Researcher: The target is a DUF3888 domain-containing protein from Lacrimispora: MINLSQNNLKDELILSLLNSYITSAINQYYNQYFNSELEVYNYENEVLDITSLNYLTVRIGVFPQIGAHNPVGYDRLTYIVDASGTAILQKYEHLASYEIPPHLKDTITKPLPRN

The starting nanobody, numbered sequentially along its chain, is: QVQLVESGGALVQPGGSLRLSCAASGFTSSLKSMRWYRQAPGKEREWVAAINVRTGFTTYEDSVKGRFTISRDDARNTVYLQMNSLKPEDTAVYYCAARPRVDRGSYTPDDLFFHWGQGTQVTVSS

The predicted pose of the binder on its target:
């Protein structure tokens, strides 16, 4: 039996609302490595943490992909979210690089960082 | 040890149906997503369908929409691909892939990799 919790739905909502911010940050980082834009698919991404010590802060784990659903890496993004709902990227961490399928290697302009 | 095992591939006539299974074992945490890919002879592997196993959200490649359905059996940690109205163009080795949830407090790069099965052959021909 599938048990869909309100927390799972809230995470999906957060990812949807942040999607344009995440996509922009991903492509800003990966433009140095690829000549094509990357895709961000919410079904792979995770809300890792939400804290409110000094500011409302959201940490997101992102698996950017190229072509049809080919993951290229894992990145962790930290956003400060203000009262207007504007998100400001506080930190970008590239944590893993994956092997690129041979048919997509022409999209690579610079080797990805080693793990 | 993490393992994905596909089954259900067969020879079927055009217009027929098949149900593929992907059984996952050895994961220490719950899964985040499962996906189906396929690779036809002489072609690159292409994505077919995905399910977010936490929310039940599904998504499909355009050429299979309305014909294929991805679903899960929570009790057995198993995902299915119901393939209806099969066409010769659907002939391929079908692979499943899965990824566990990433806990906020700990991870290793190896925990982030997608895990792949060995594939099951589907042949659609008269």
């Amino acid at each position: 039996m599938i048990n869909l919790s309100q927390n799972n739905l809230k995470d999906e909502l957060i990812l949807s609302l942040l999607n344009s911010y995440i996509t922009s940050a991903i492509n800003q980082y990966y433009n140095q490595y690829f000549n094509s834009e990357l895709e961000v698919y919410n079904y792979e991404n995770e809300v890792l943490d939400i804290t409110s010590l000094n500011y409302l802060t959201v940490r997101i784990g992102v698996f950017p992909q190229i072509g049809a659903h080919n993951p290229v890496g894992y990145d962790r993004l930290t956003y400060i979210v203000d009262a207007s709902g504007t998100a400001i990227l506080q930190k970008y961490e590239h944590l893993a690089s994956y092997e690129i399928p041979p048919h997509l290697k022409d999209t690579i302009t610079k080797p990805l960082p080693r793990n | 040890q993490v393992q994905l095992v596909e089954s259900g591939g067969a020879l079927v006539q055009p217009g027929g149906s098949l149900r593929l299974s992907c059984a996952a074992s050895g994961f220490t945490s719950s899964l985040k997503s499962m996906r189906w890919y396929r690779q036809a002879p002489g072609k690159e592997r292409e994505w077919v369908a995905a399910i977010n196993v936490r929310t039940g959200f599904t998504t499909y490649e355009d050429s299979v929409k309305g014909r294929f359905t991805i679903s899960r059996d929570d009790a057995r940690n198993t995902v299915y691909l119901q393939m209806n109205s099969l066409k010769p163009e659907d002939t391929a080795v079908y692979y499943c892939a899965a990824r566990p949830r990433v806990d906020r407090g700990s991870y290793t790069p190896d925990d982030l990799f997608f895990h792949w099965g060995q594939g099951t052959q589907v042949t659609v021909s008269s």

Modeller: All structures and binding effects here come from computation, not measurement.

Researcher: For the first round, give a verdict on R99M+P100Y: tighter, looser, or the same binding?

Modeller: Far looser, by prediction. In the binder's CDR3 loop, Arg99 forms salt bridges with target Glu44 and Glu46, hydrogen-bonds to the Glu44 backbone and rests against Phe63. Binder Pro100 only grazes target Glu46. The variant has no reliable pose, but methionine cannot pair with those acids, which is a plausible cost. The starting design remains our reference for comparison.

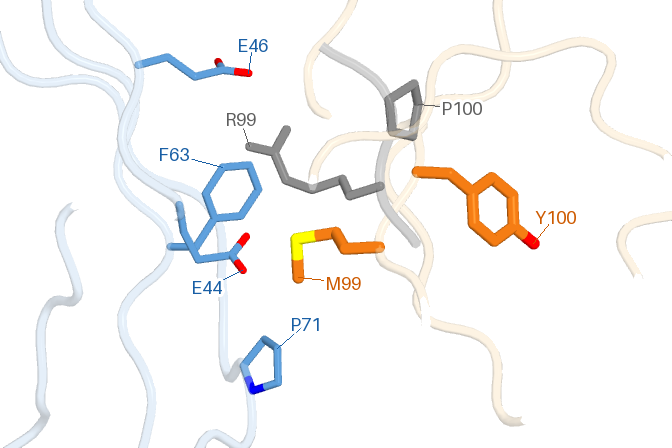
R99M+P100Y is shown near target Glu44, Glu46 and Phe63, with old side chains gray, new ones orange and target residues blue. These views use one predicted model apiece and draw its polar contacts as dashes; the text goes by what most predictions agree on, which may be fewer bonds.

Researcher: Is the effect of T59V+V102F on affinity positive, negative, or null?

Modeller: Negative in the prediction, so the reference stays. Binder Thr59, in CDR2, lies against target Tyr43, while Val102, in CDR3, hydrogen-bonds through its backbone to target Glu46. The replacements remove a hydroxyl at the first site and add a bulky ring at the second. The variant cannot be placed with confidence, so either could be responsible.

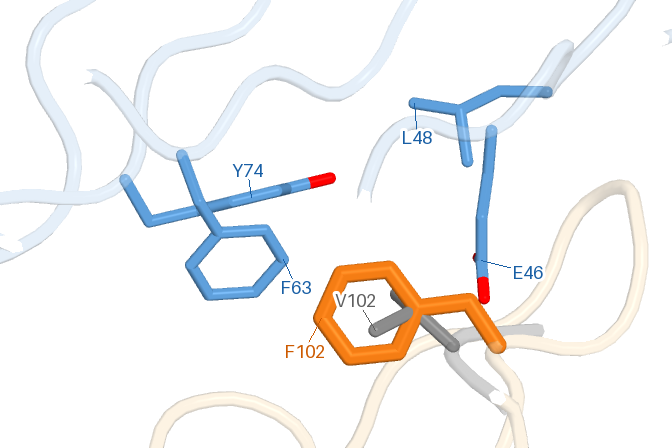
V102F is shown with target Glu46, Leu48, Phe63 and Tyr74.

Researcher: How is binding affected by T55W+R99Y?

Modeller: Very negatively, as modelled, and neither replacement is kept. Binder Thr55, in CDR2, sits against target Asn8 and Glu12, where tryptophan would need much more room. Tyrosine at binder position 99 removes the charge facing target Glu44 and Glu46. That loss is a likely contributor, though there is no trustworthy pose to confirm it.

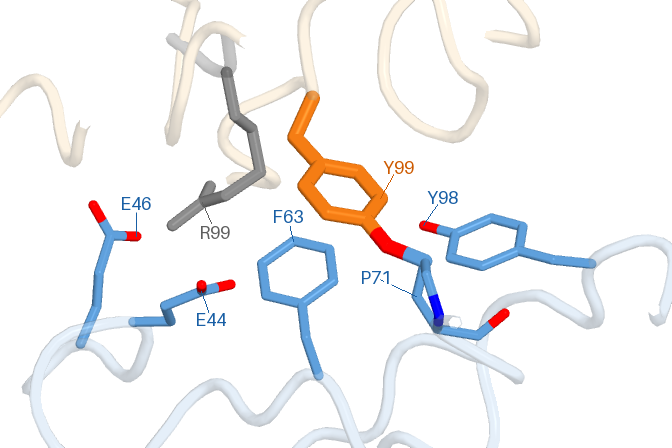
R99Y is shown with target Glu44, Glu46, Phe63 and Tyr98.

Researcher: If P100Q+V102P+L112Y+F114L were made, would binding suffer?

Modeller: Yes, it is expected to suffer, and the reference stands. These all lie in CDR3. Binder Leu112 touches target Tyr74 and makes a backbone hydrogen bond to Tyr98, while binder Phe114 covers target Glu44 and Pro71. Moving a proline from position 100 to 102 could reshape the loop where it meets target Glu46, but the new arrangement is too uncertain to assign blame.

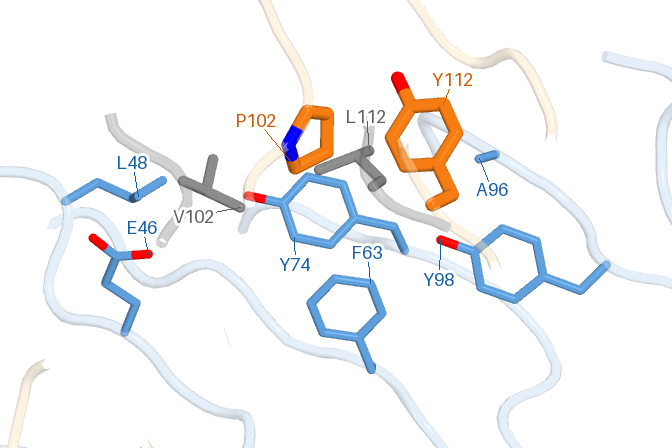
V102P+L112Y is shown with target Glu46, Phe63, Tyr74 and Tyr98.

Researcher: Should R104I+L112V be considered a gain-of-binding variant?

Modeller: Yes, the predicted gain is large, and it becomes the reference. In CDR3, Arg104 lies along target Leu48 and Asp49, forming a salt bridge with the latter. Isoleucine gives up that bridge but nestles against target Leu48, Arg59 and Arg76, with a backbone hydrogen bond to Arg76. Binder Val112 keeps leucine's contacts and adds packing against target Phe63 and Tyr98. Compact, branched side chains may seat the loop better, outweighing even a lost salt bridge between binder Arg54 and target Asp11, though the replacements cannot be credited separately.

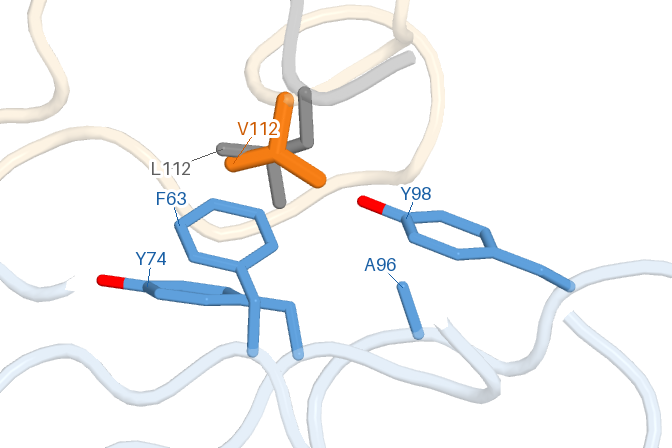
L112V is shown with target Phe63, Tyr74, Ala96 and Tyr98.

Researcher: What is the verdict on R35S+R101Y+I104T+F114L: tighter, looser, or the same?

Modeller: Much looser, as computed, so all are discarded. Binder Arg35, in CDR1, forms a salt bridge with target Glu44 and hydrogen-bonds to Tyr43, Gln65 and the His69 backbone. Serine retains none of this. In CDR3, Thr104 only brushes target Leu48 and Leu114 hardly reaches target Pro71, although binder Tyr101 gains packing against target Glu46. Losing both the Arg35 network and the Ile104 contacts probably outweighs that gain.

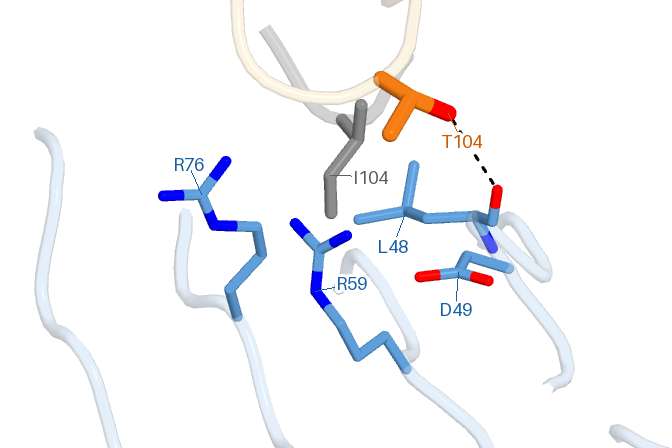
I104T is shown with target Leu48, Asp49, Arg59 and Arg76.

Researcher: Does R99K+R101I have a positive, negative, or null effect on affinity?

Modeller: A strongly negative one is predicted, leaving the reference unchanged. Binder Lys99 still touches target Phe63 but loses arginine's salt bridges and its hydrogen bond to the target Glu44 backbone. Binder position 101 skims target Glu46 before and after, and binder Val102 loses its backbone bond there. This suggests that charge alone is insufficient at 99, and that arginine's reach and flat, hydrogen-bonding tip matter.

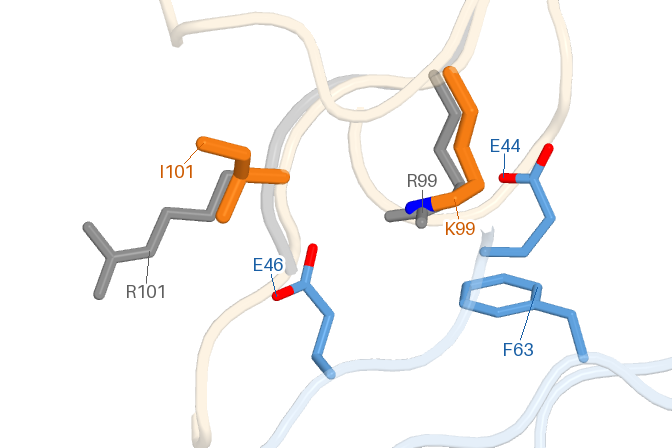
R99K+R101I is shown with target Glu44, Glu46 and Phe63.

Researcher: What does T59N+V102N do to binding?

Modeller: It weakens predicted binding greatly and is dropped. In the reference, binder Val102 fits among target Glu46, Phe63 and Tyr74, and binder Thr59 meets target Tyr43. Polar asparagine may match these largely aromatic surroundings less well than the original side chains, but no dependable pose shows what it does.

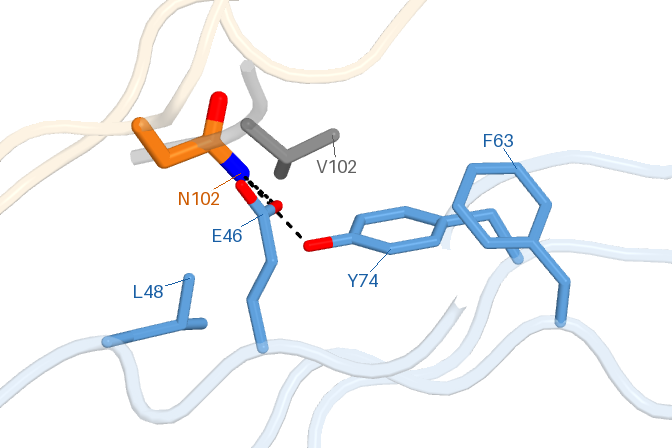
V102N is shown with target Glu46, Leu48, Phe63 and Tyr74.

Researcher: Would binding suffer with R99K+I104V+S106A+P109K?

Modeller: Yes, severely in the prediction, so the reference holds. Lysine again replaces binder Arg99, and valine shortens the side chain facing target Leu48, Arg59 and Arg76. Further along CDR3, Ser106 lightly touches target Tyr74 and Leu95, and Pro109 leans on target Asn115. The variant's placement is unresolved, so losing Arg99 is only a suspected cause.

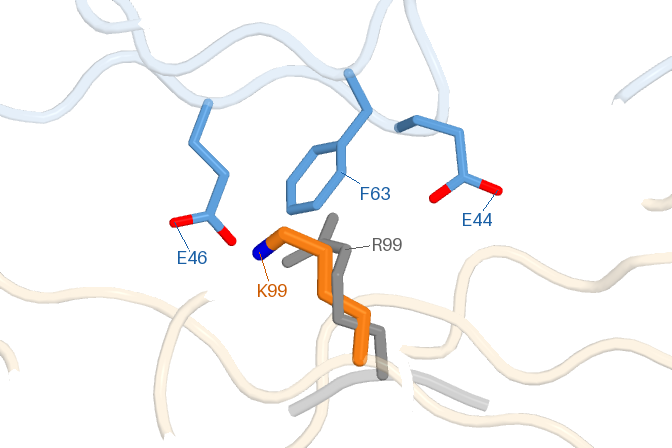
R99K is shown with target Glu44, Glu46 and Phe63.

Researcher: Does R99S+V112L count as a gain of binding?

Modeller: No, it is a large computed loss and is not carried forward. Serine is short and neutral, unable to span target Glu44 and Glu46 as arginine does. Leucine restores the starting residue where binder Val112 meets target Phe63, Tyr74 and Tyr98. Both could contribute, and the new contacts cannot be read reliably.

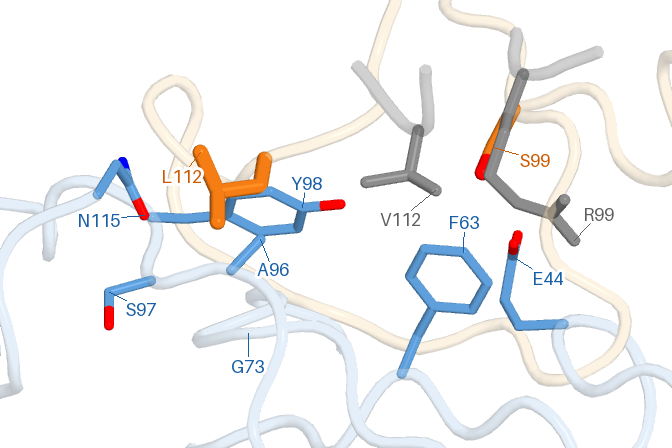
R99S+V112L is laid onto the reference pose, near target Glu44, Phe63 and Tyr98.

Researcher: Is V102W+I104D tighter, looser, or the same?

Modeller: Far looser in the model, so we keep the reference. Binder Trp102 reaches target Leu48 and hydrogen-bonds to Tyr74, but gives up valine's contacts with target Glu46 and Phe63. Binder Asp104 makes only glancing contact with target Arg76, losing isoleucine's packing and backbone bond. An acid might seem suited to the nearby arginines, yet their side chains also offer nonpolar surface, which may matter more here.

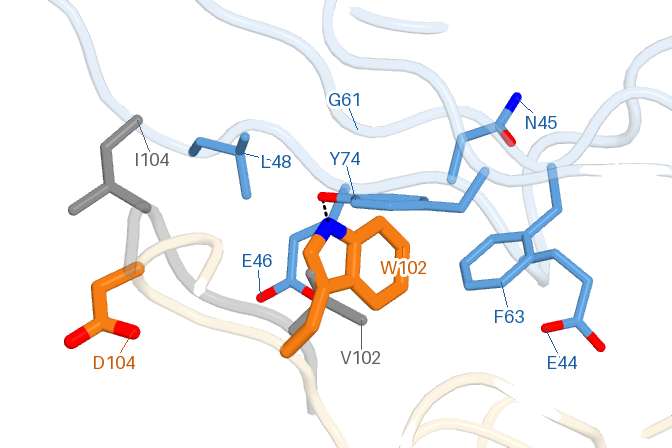
V102W+I104D is shown with target Glu46, Leu48, Phe63 and Tyr74.

Researcher: Is the effect of R54N+F114S positive, negative, or null?

Modeller: About null for predicted affinity, and the reference stays. In CDR2, Asn54 keeps arginine's contact with target Asn8 but loses its salt bridge to target Glu46. Binder Ser114 abandons phenylalanine's packing against target Glu44, Pro71 and Tyr98. Binder Thr55 and Arg101 pick up some packing, but the contacts do not really explain why the losses cost so little.

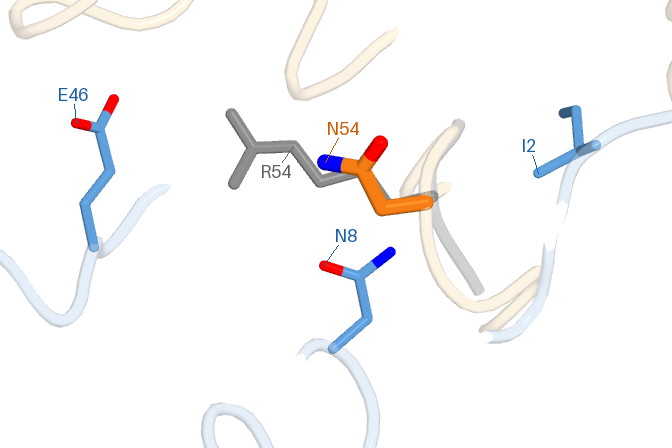
R54N is shown with target Ile2, Asn8 and Glu46.

Researcher: How does binding respond to K32Y+S33T?

Modeller: Very positively, by prediction, making this the new reference. In CDR1, Tyr32 loses lysine's salt bridge to target Glu12 and its packing against Tyr43 and Glu44, but still touches Glu46 and hydrogen-bonds to the Asn45 backbone. Binder Thr33 preserves serine's contact with target Tyr43 and hydrogen bond to Glu44, and now also packs against that glutamate. Binder Asn52 switches its hydrogen bond from target Glu12 to the Tyr43 backbone. The pair may fit this stretch more closely, though neither replacement is tested alone.

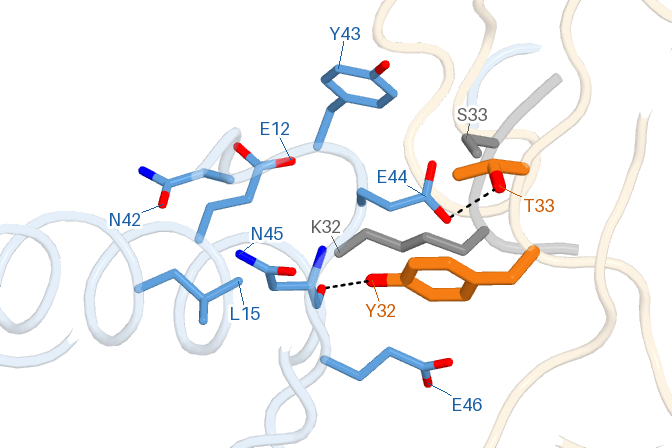
K32Y+S33T is shown with target Glu12, Tyr43, Glu44, Asn45 and Glu46.

Researcher: If Y32H+D103S+T108S+F113K were made, would binding suffer?

Modeller: No, it is predicted to improve, and this becomes the reference. Binder His32 trades tyrosine's bond to target Asn45 for hydrogen bonds to Glu46 and the Tyr43 backbone. In CDR3, Ser103 makes a backbone hydrogen bond to target Arg76, which aspartate only grazes, and binder Ser106 gains one too. Binder position 108 has no lasting contact either way, and Lys113 loses most of phenylalanine's contact with target Tyr98. The added hydrogen bonds plausibly drive the gain.

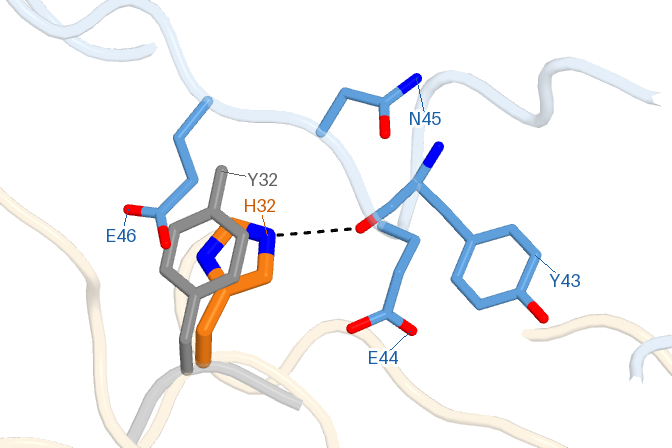
Y32H is shown with target Tyr43, Glu44, Asn45 and Glu46.

Researcher: Should R54K+V102Y be called a gain-of-binding variant?

Modeller: No, it loses modelled binding and is set aside. Binder Lys54 stays on target Asn8 and adds a salt bridge to Asp11. Binder Tyr102 keeps the backbone bond to target Glu46 and the contact with Phe63, but loses valine's packing against Glu46, Leu48 and Tyr74. Binder His32 also loses its bond to target Glu46. The ring may simply fit less well than valine.

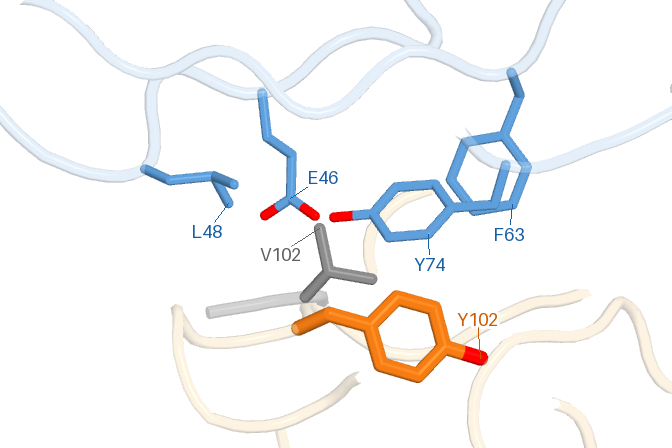
V102Y is shown with target Glu46, Leu48, Phe63 and Tyr74.

Researcher: Give a verdict on this round's R99S+S106L: tighter, looser, or the same?

Modeller: Much looser, as predicted, so neither is adopted. Binder Ser99 retains only the contact with target Phe63, losing arginine's hold on Glu44 and Glu46. Binder Leu106 reaches target Leu95 but loses the backbone bond to Arg76. Binder Thr33 and Arg35 also lose hydrogen bonds, suggesting that the disruption spreads into CDR1.

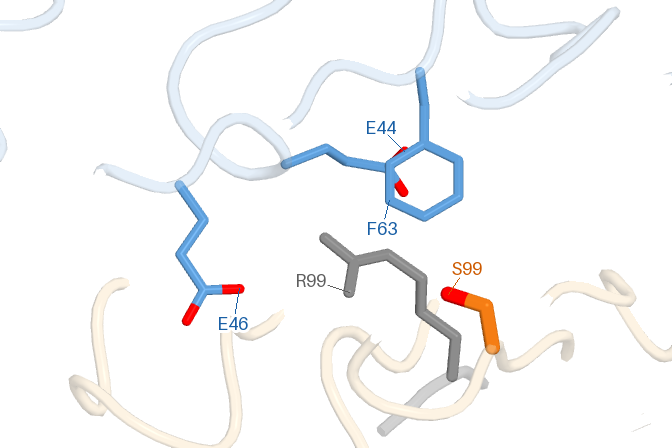
R99S is shown with target Glu44, Glu46 and Phe63.

Researcher: Which design is best overall?

Modeller: The one carrying K32H+S33T+D103S+R104I+T108S+L112V+F113K, predicted to bind far better than the start: QVQLVESGGALVQPGGSLRLSCAASGFTSSLHTMRWYRQAPGKEREWVAAINVRTGFTTYEDSVKGRFTISRDDARNTVYLQMNSLKPEDTAVYYCAARPRVSIGSYSPDDVKFHWGQGTQVTVSS

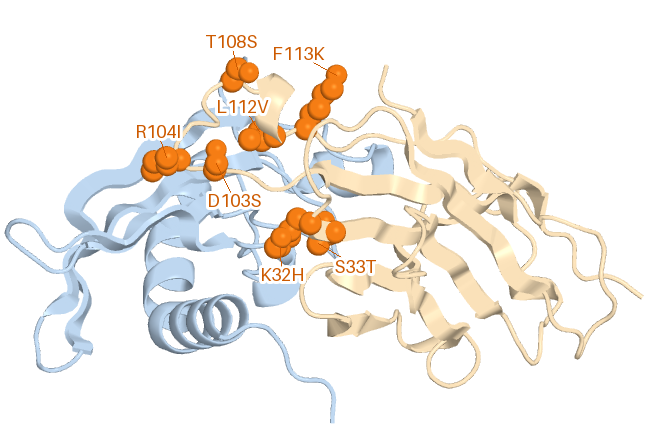
The final complex shows the target in pale blue and the binder in pale orange, with side chains that differ from the start as orange spheres.

Researcher: What does this target want from a binder?

Modeller: The predictions favor arginines at binder positions 35 and 99, engaging the target's acidic patch at Glu44 and Glu46, with His32 and Thr33 adding hydrogen bonds alongside. They favor branched, nonpolar side chains in CDR3: Val102 and Val112 against target Phe63 and Tyr74, and Ile104 beside target Arg59. Serines at binder positions 103 and 106 accompany backbone bonding to target Arg76, while binder positions 54, 108, 113 and 114 appear more tolerant.

They argue against replacing binder Arg99, even with lysine, shortening Arg35, putting aromatics, proline or asparagine at 102, or making 104 small and polar or acidic. Because every round combines replacements, these preferences for individual positions remain inferences.